# Reshaping a minibinder against adenosylcobinamide kinase

The target is adenosylcobinamide kinase from Eubacteriales, possibly just one domain of it: MVKSNDVDTAEEKVQRKNHDINNSGRKSAEEKTMILITGGAFQGKSEMAKQLYFAQENGKEPLILEGKTEEMELLKKADIILHFHLWIRSLLEEGKDPYAMTEQLLKANPRVLITMNQMGCGIVPMDAFDRKYRETVGRIGCLLAKQAQEAYLVNCGIAKRLK

The starting design is an 83-residue minibinder: SNELKRQLLQAVKGQLIFAKRKGNEEIAERARSLLALVEESKDEAKIEKAIRKEQEINAEVNDEDEEALLEHLKELAEIFESN

Predicted structure:
Amino acid sequence: MVKSNDVDTAEEKVQRKNHDINNSGRKSAEEKTMILITGGAFQGKSEMAKQLYFAQENGKEPLILEGKTEEMELLKKADIILHFHLWIRSLLEEGKDPYAMTEQLLKANPRVLITMNQMGCGIVPMDAFDRKYRETVGRIGCLLAKQAQEAYLVNCGIAKRLK
Amino acid sequence: SNELKRQLLQAVKGQLIFAKRKGNEEIAERARSLLALVEESKDEAKIEKAIRKEQEINAEVNDEDEEALLEHLKELAEIFESN
């Protein structure tokens, strides 16, 4: 039931990953295996991230952090980072380099699940900061998708696997 | 064509499902009513204005914020109920 039973497939894959990590310890299983969950606001990304986490883990409560309000050192420890686009916005407002910060985060926390709102590219924002922000989110989204082992698009509470 | 209208309908359908999962009947009822307004609309300018609002909320919001969603749905309904 691969095409229509994503939950069962995800659980089997997650258990194999966890087994490999725990048994081999220190090799390729610890490489960049993060999961990206994208989609519009209020489409169910946060719930999907939690479902994917519990399919991977043996019942341990996840450390779930909001990107906007958290410092980098705390995000390095998160199991799930919600609303990554808001963290990017905060970094830009603080004059920091969101590309360098994202790469640093992924290196320190290669197994994290990240949700990110999809900005769309239809109508160009009038404000210069908003244009830069939307462009930066789009480019970092590509970076995250490249690094991710799995990427999902969530619409109407249904996840479609992109990779 | 109808691509923007389809995008708007998909966004609001997702917001309806989100509200049902949260048990928020006021938001769910507003999302249902908005779907009917959008389906009936042939006004491309109203559709485009609503899409601009969707882009704003996608950029600005923590998507667990039910109060923000409620206000968003009210603003969209006002677009389609004007004139």
């Amino acid at each position: 039931m691969v095409k229509s039973n994503d939950v069962d497939t995800a659980e089997e894959k997650v258990q194999r990953k966890n087994h490999d990590i725990n048994n081999s310890g220190r090799k390729s299983a610890e490489e960049k295996t993060m999961i990206l969950i994208t989609g519009g606001a209020f489409q169910g990304k946060s719930e999907m991230a939690k479902q994917l986490y519990f399919a991977q883990e043996n019942g341990k409560e996840p450390l779930i952090l909001e990107g906007k309000t958290e410092e980098m050192e705390l995000l390095k420890k998160a199991d799930i980072i919600l609303h990554f686009h808001l963290w990017i916005r905060s970094l830009l407002e603080e004059g920091k380099d969101p590309y360098a910060m994202t790469e640093q985060l992924l290196k320190a926390n290669p197994r994290v699940l990240i949700t990110m709102n999809q900005m769309g590219c239809g109508i160009v924002p009038m404000d210069a900061f908003d244009r830069k922000y939307r462009e930066t989110v789009g480019r970092i989204g590509c970076l995250l998708a490249k690094q991710a082992q799995e990427a999902y698009l969530v619409n109407c509470g249904i996840a479609k696997r992109l990779k | 064509s109808n691509e923007l209208k389809r995008q708007l309908l998909q966004a609001v359908k997702g917001q309806l499902i989100f509200a049902k999962r949260k048990g928020n009947e006021e938001i769910a009822e507003r999302a249902r009513s908005l779907l009917a307004l959008v389906e009936e609309s042939k006004d491309e300018a109203k559709i485009e204005k609503a899409i601009r609002k969707e882009q704003e909320i996608n950029a600005e919001v923590n998507d667990e914020d039910e109060e923000a969603l409620l206000e968003h749905l009210k603003e969209l309904a006002e677009i389609f109920e004007s004139n």

Much of the site is made of loops. The target's G40–G44 loop carries the aromatic F42 and leads into a helix bearing K45, S46 and E47. The binder also meets the target around E66 and H83, from N117 to I123, at Y133, and at N155 and C156. It does so through helices 1, 3 and 4 and the loop that follows helix 3.

All structures and binding outcomes here come from computation, and none has been measured. Each candidate is compared with the working design, the best so far, which is initially the starting design.

## Candidate 1: Q7R/Q15R/I17N/N62D

In helix 1, the binder's Q7 has no lasting contact, Q15 grazes target A41–Q43, and I17 rests against target C156. Its loop residue N62 hydrogen-bonds to target E66 and touches H83.

Predicted affinity is lower. R7 reaches target C121, R15 meets F42, and N17 stays on C156, but D62 puts a negative charge beside E66. Repulsion is a plausible cost, though the mutations cannot be separated.

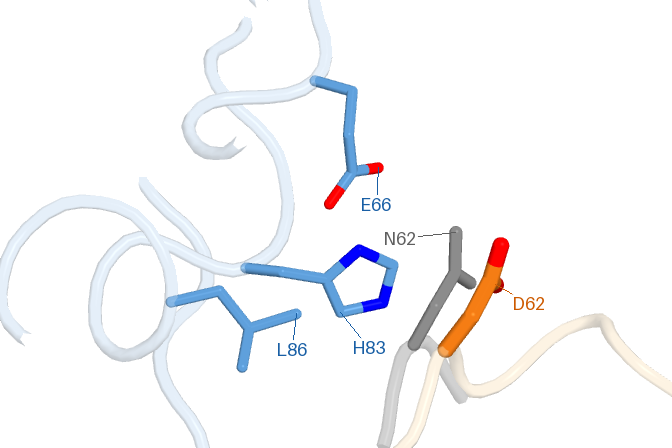
N62D near target E66, H83 and L86, with the old side chain gray, the new one orange and target residues blue. Here and below, any dashes link polar atoms that lie close in one sampled model; the description keeps to bonds found in a majority of the models.

## Candidate 2: Q55L

The binder's Q55, in helix 3, only brushes target G122, I123 and R134.

Predicted affinity drops sharply, and the complex cannot be modelled with confidence. Such light contacts don't explain the loss, although leucine may lack polar groups that this spot needs.

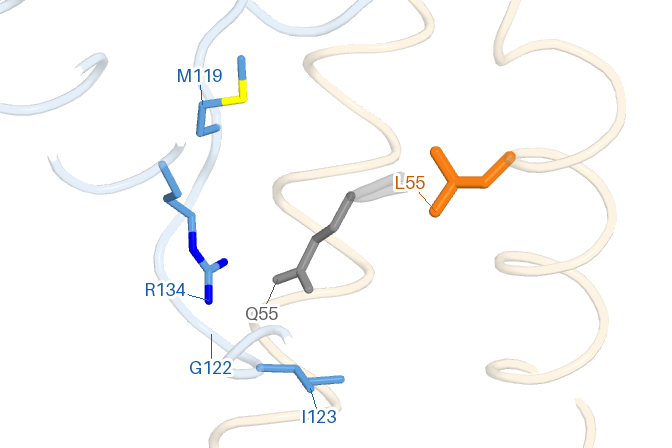
Q55L near target M119, G122, I123 and R134, with the variant laid onto the earlier design's pose.

## Candidate 3: A11N/N62R

The binder's A11, in helix 1, hydrogen-bonds through its backbone to target Q43, while N62 pairs with target E66.

Predicted affinity is about the same. N11 keeps the backbone bond. R62 forms a salt bridge with E66 but also approaches the target's positive K68, so attraction and repulsion may offset each other.

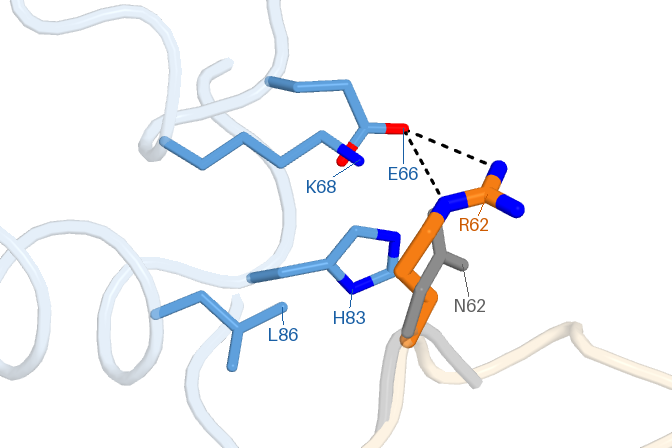
N62R beside target E66, K68, H83 and L86.

## Candidate 4: Q15Y/N58E

The binder's Q15 skims the target loop around F42. In helix 3, N58 hydrogen-bonds to the backbone of target A41, and its own backbone bonds to N117.

This pair lowers predicted affinity. Y15 settles against F42, while E58 keeps only the N117 bond. Glutamate cannot donate a hydrogen bond as asparagine does, which may explain the missing link to A41.

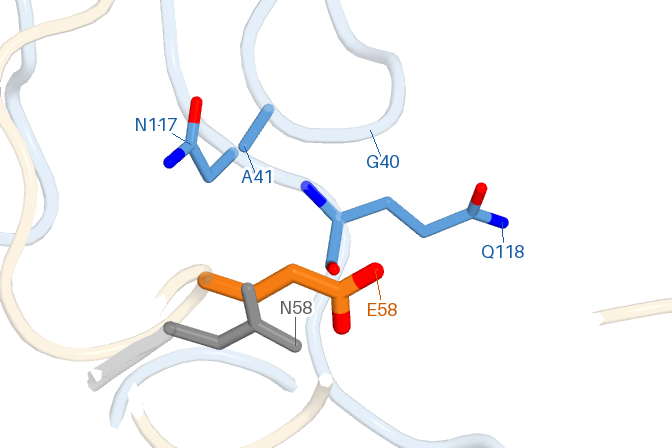
N58E among target G40, A41, N117 and Q118.

## Candidate 5: F18Y

In helix 1, the binder's F18 lies against target F42.

Predicted affinity is essentially unchanged. Y18 keeps the ring contact, and its added hydroxyl apparently offers little. The working design keeps phenylalanine.

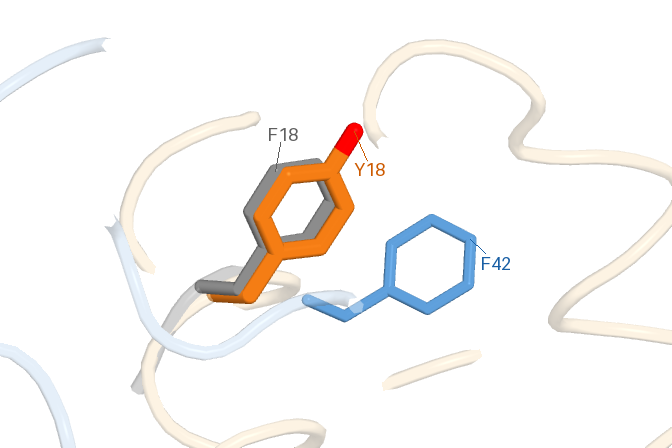
F18Y next to target F42.

## Candidate 6: N58Q/A59L/V61F/D65L

The binder's N58 bonds to target A41 and N117, and A59 touches M119 and bonds through its backbone to Y133. In the binder's loop, V61 contacts target F42 and H85, while D65 grazes F42.

Predicted affinity is much lower, and no reliable binding arrangement emerges. Enlarging several closely fitted side chains may crowd the interface, but no single mutation can be blamed.

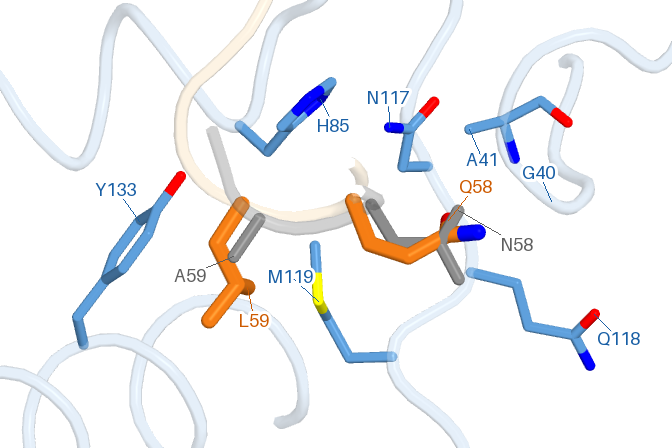
N58Q/A59L with target G40, A41, H85, N117, Q118, M119 and Y133.

## Candidate 7: A11N/G14R/N58W/L69Y

The binder's A11 bonds to target Q43, G14 lies lightly near F42, Q43 and C156, and N58 bonds to A41 and N117. L69, in helix 4, leans on target F42.

The result is lower predicted affinity. R14 reaches target N155 and C156, and Y69 stays on F42, but N11 loses Q43. W58 covers G40 and A41 without the hydrogen bond to A41. Added bulk may be a poor substitute for these polar links.

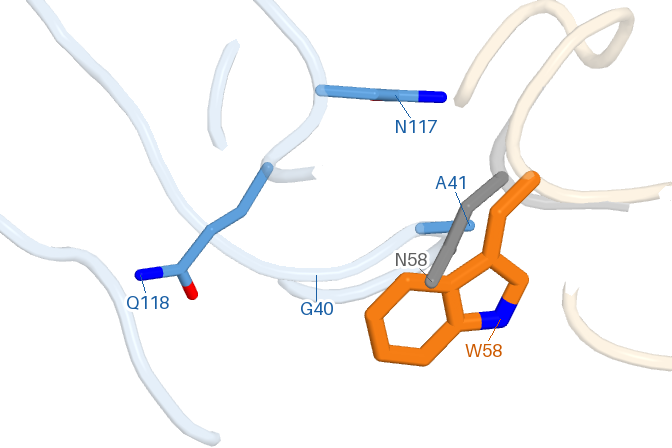
N58W against target G40, A41, N117 and Q118.

## Candidate 8: G14H/F18M/V61A/D65E

The binder's F18 and V61 both contact target F42, and V61's backbone bonds to H85. G14 and D65 meet the target only faintly.

Predicted affinity holds about level. H14 and M18 both touch target Q43 and C156, A61 adds a backbone bond to N117, and E65 remains peripheral. Position 18 leaves F42 and the binder's A11 loses its Q43 bond, so gains and losses may balance.

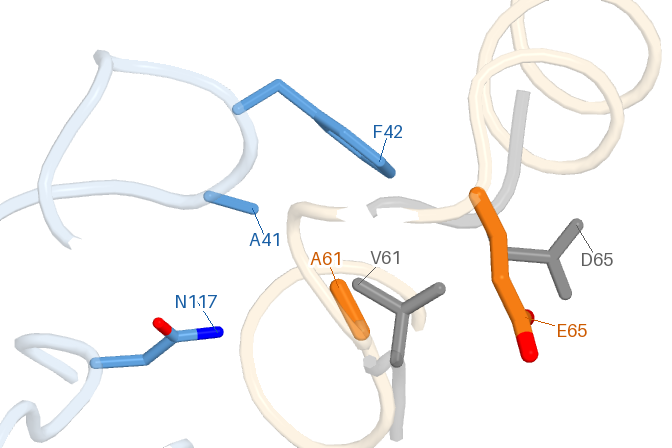
V61A/D65E near target A41, F42 and N117.

## Candidate 9: I17R

The binder's I17 sits against target C156.

Predicted affinity falls, even though R17 hydrogen-bonds to the C156 backbone and also touches target G157. The contacts alone don't explain this. A compact hydrophobic side chain may suit the cysteine better, which would also fit I17N in candidate 1.

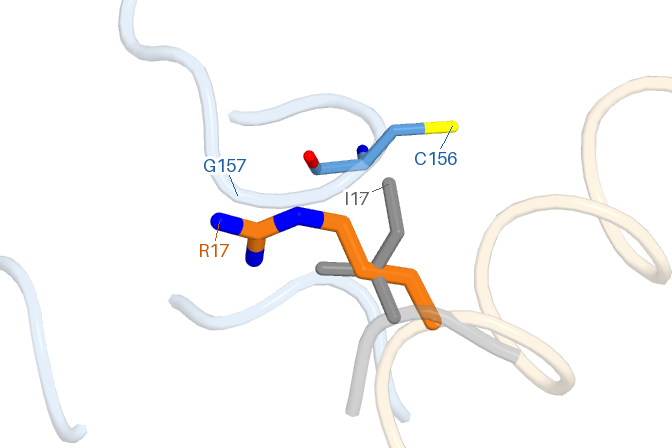
I17R beside target C156 and G157.

## Candidate 10: D63G

The binder's loop residue D63 forms a salt bridge with target K45, hydrogen-bonds to H83 and the F42 backbone, and touches A41.

Predicted affinity is lower. G63 merely skims F42 and H83. A carboxylate can pair with lysine while accepting backbone hydrogen bonds, so removing it probably takes away an anchor.

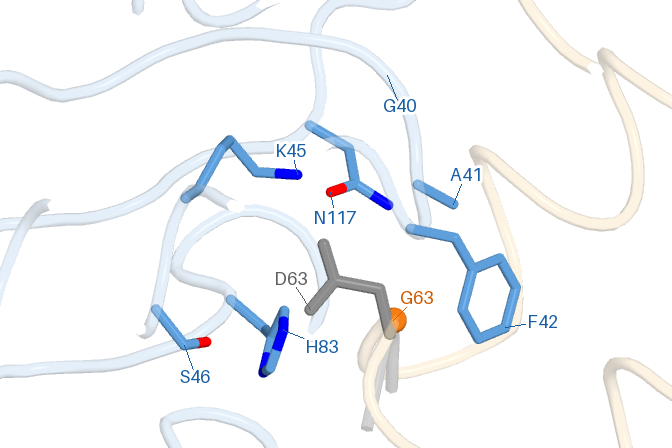
D63G amid target G40, A41, F42, K45, S46, H83 and N117.

## Candidate 11: E48K

The binder's E48, in helix 3, has only a glancing contact with target I123.

Reversing the charge leaves predicted affinity about where it was. K48 is equally remote, probably too far out for its charge to matter.

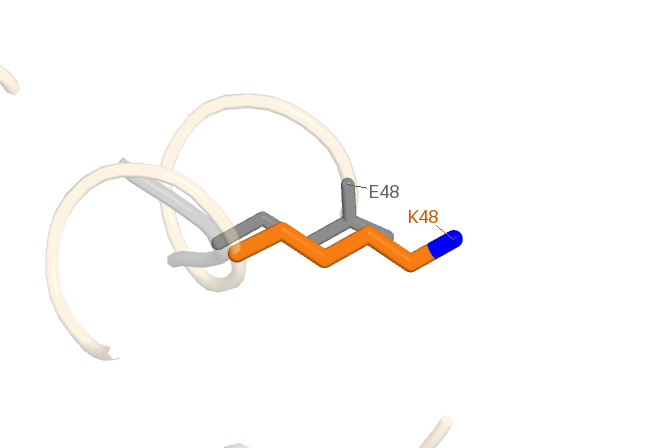
E48K, with no target residue close enough to be drawn.

## Candidate 12: G14D/Q15M/Q55R/L69F

The binder's G14 and Q15 skirt target F42 and Q43, Q55 lies near I123 and R134, and L69 rests on F42.

Predicted affinity is far lower, with no trustworthy model of the complex. Arginine at 55 might be repelled by target R134, but any of the mutations could contribute.

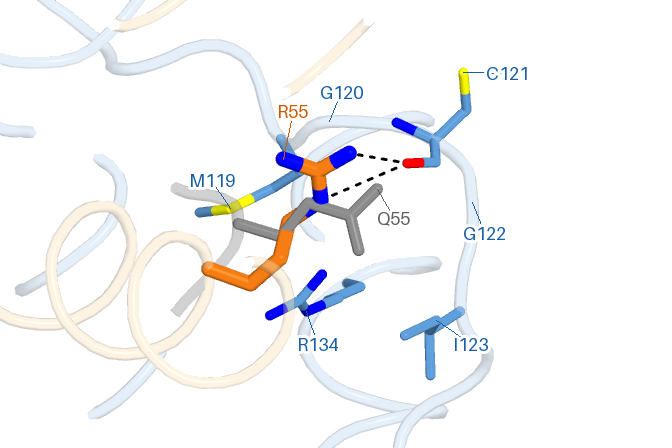
Q55R near target M119–I123 and R134.

## Candidate 13: N62G

The binder's N62 hydrogen-bonds to target E66 and lies against H83.

Predicted affinity is higher, and this becomes the working design. G62 makes little contact, while neighbouring D63 gains hydrogen bonds to the backbone of target K45 and S46. That shift also appeared in candidate 3 without a benefit, so it cannot be the whole explanation. Glycine may relieve crowding or let the loop bend more comfortably.

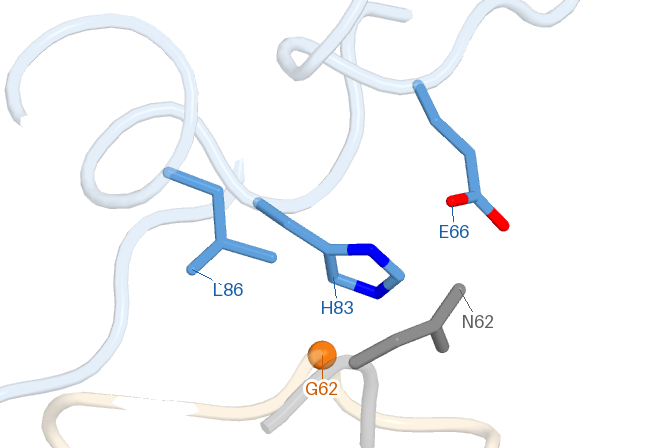
N62G near target E66, H83 and L86.

## Candidate 14: F18W/R21N/R52A/E64N

In the working design, F18 contacts target F42, R21 just reaches G157, R52 rests on I123, and the loop's E64 hydrogen-bonds to S46.

Predicted affinity rises, and all four mutations carry forward. W18 stays on F42 and A52 on I123, while N21 and N64 make little or no contact. The binder's N58 gains a bond to the backbone of target Q118. A broader ring at 18 or less charge near target E47 and E66 could help, but neither is tested alone.

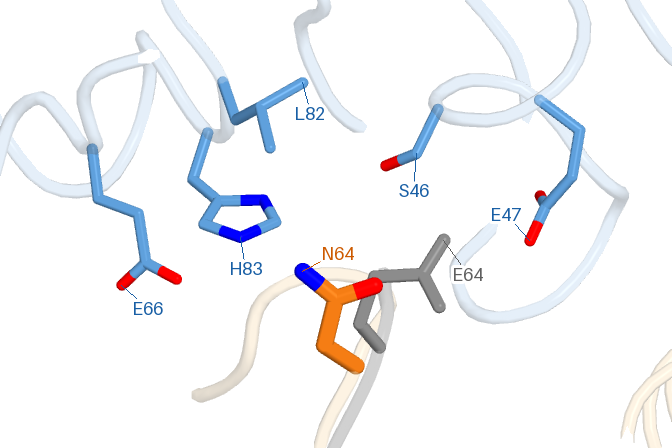
E64N among target S46, E47, E66, L82 and H83.

## Candidate 15: A45E/E54Y

The binder's A45 and E54, both in helix 3, have no persistent contact with the target.

Predicted affinity goes down. E45 stays clear, and Y54 only brushes target G40, A41 and Q43. The binder's Q55 loses a hydrogen bond it had acquired with target R134, but the contacts give no firm explanation.

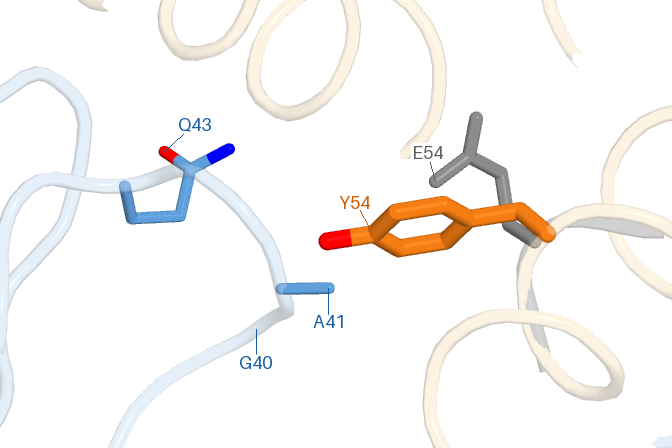
E54Y near target G40, A41 and Q43, with the old binder laid onto the new pose.

## Candidate 16: D63M

The binder's D63 still pairs with target K45 and bonds to F42 and H83.

The loss in predicted affinity is large. M63 gives up those links and lies against target E66 instead. Like glycine, methionine lacks the carboxylate, and its bulk may also disturb the loop's fit.

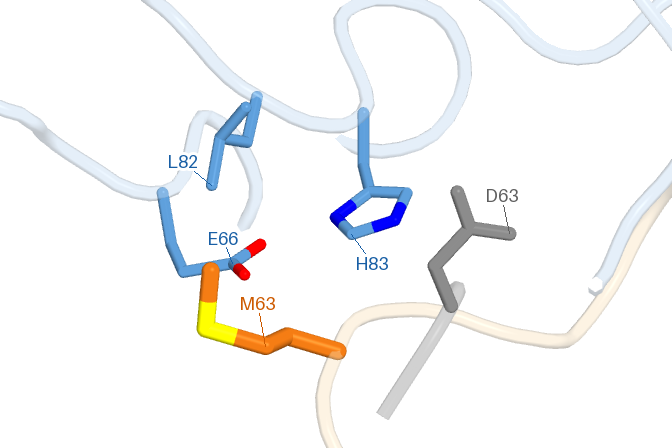
D63M with target E66, L82 and H83, the old binder laid onto the new pose.

## Candidate 17: K22R/Q55N/V61F/G62E

The binder's K22, in helix 1, has no stable contact, while Q55 bonds to target R134 and the C121 backbone. V61 touches target F42 and bonds through its backbone to H85 and N117. G62 lies lightly near H83 and L86.

Predicted affinity is much lower. R22 stays unengaged, the shorter N55 loses glutamine's bonds, and F61 keeps its backbone bonds but leaves F42. E62 brings negative charge next to target E66, as in candidate 1. Any of the last three changes could plausibly hurt.

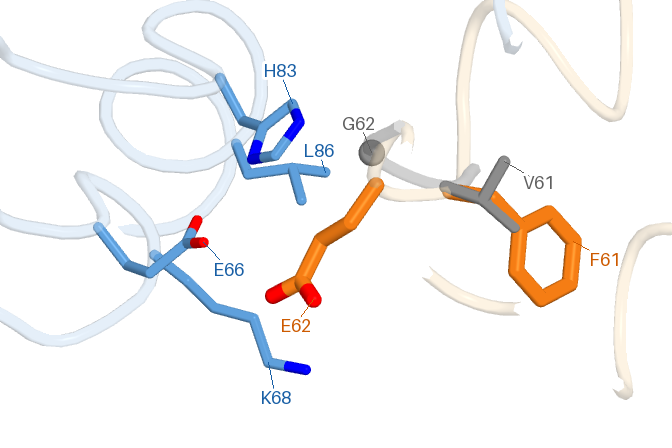
G62E/V61F near target E66, K68, H83 and L86, with the old binder laid onto the new pose.

## Candidate 18: K20E/I57F

The binder's K20, in helix 1, makes no regular contact, and I57, in helix 3, leans on target F42.

Predicted affinity is higher, and both mutations are kept. E20 remains off the interface, while F57 covers target A41 as well as F42. The wider aromatic surface is the likelier cause, though it is not isolated. The binder's Q55 again loses its bond to target R134, suggesting that bond is dispensable.

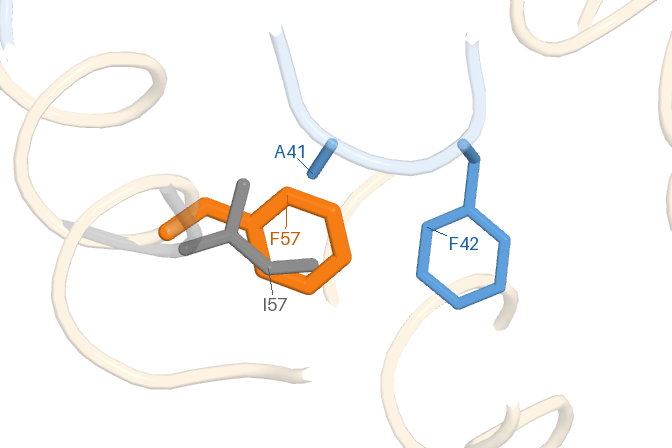
I57F against target A41 and F42.

## The final design

Candidate 18 is the overall best: SNELKRQLLQAVKGQLIWAENKGNEEIAERARSLLALVEESKDEAKIEKAIAKEQEFNAEVGDNDEEALLEHLKELAEIFESN

It carries F18W/K20E/R21N/R52A/I57F/N62G/E64N. Its interface is modelled with confidence, and its predicted affinity is far higher than that of the starting design.

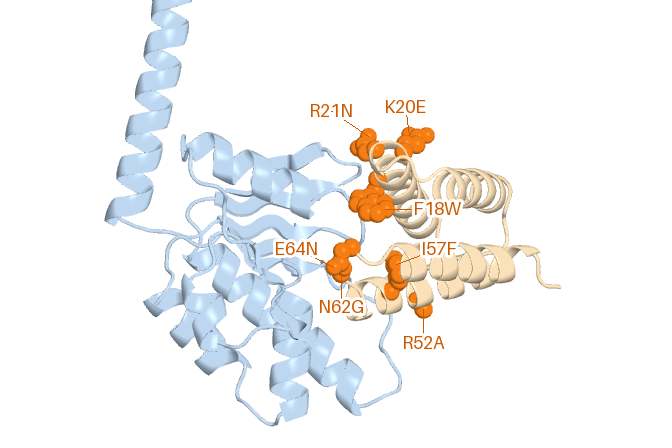
The final complex, with the target pale blue, the binder pale orange and side chains that differ from the start as orange spheres.

## What this target wants

The predictions favor hydrophobic cover for target F42, supplied by the binder's W18, F57 and L69, and an isoleucine at 17 against target C156. They also favor aspartate at 63, pairing with target K45 and bonding to the F42 backbone.

In helix 3, the preferred residues are Q55, which bonds to the backbone of target C121, and N58, which bonds to the backbones of A41 and Q118. Every candidate that replaced either had lower predicted affinity, though only Q55L was tested alone. The binder's small A59 and V61 add backbone bonds to target Y133, H85 and N117, and glycine is favored at 62.

The predictions argue against replacing D63, placing an acid at 62 beside target E66, or putting arginine at 17. More tentatively, they discourage bulky side chains at binder positions 58, 59 and 61.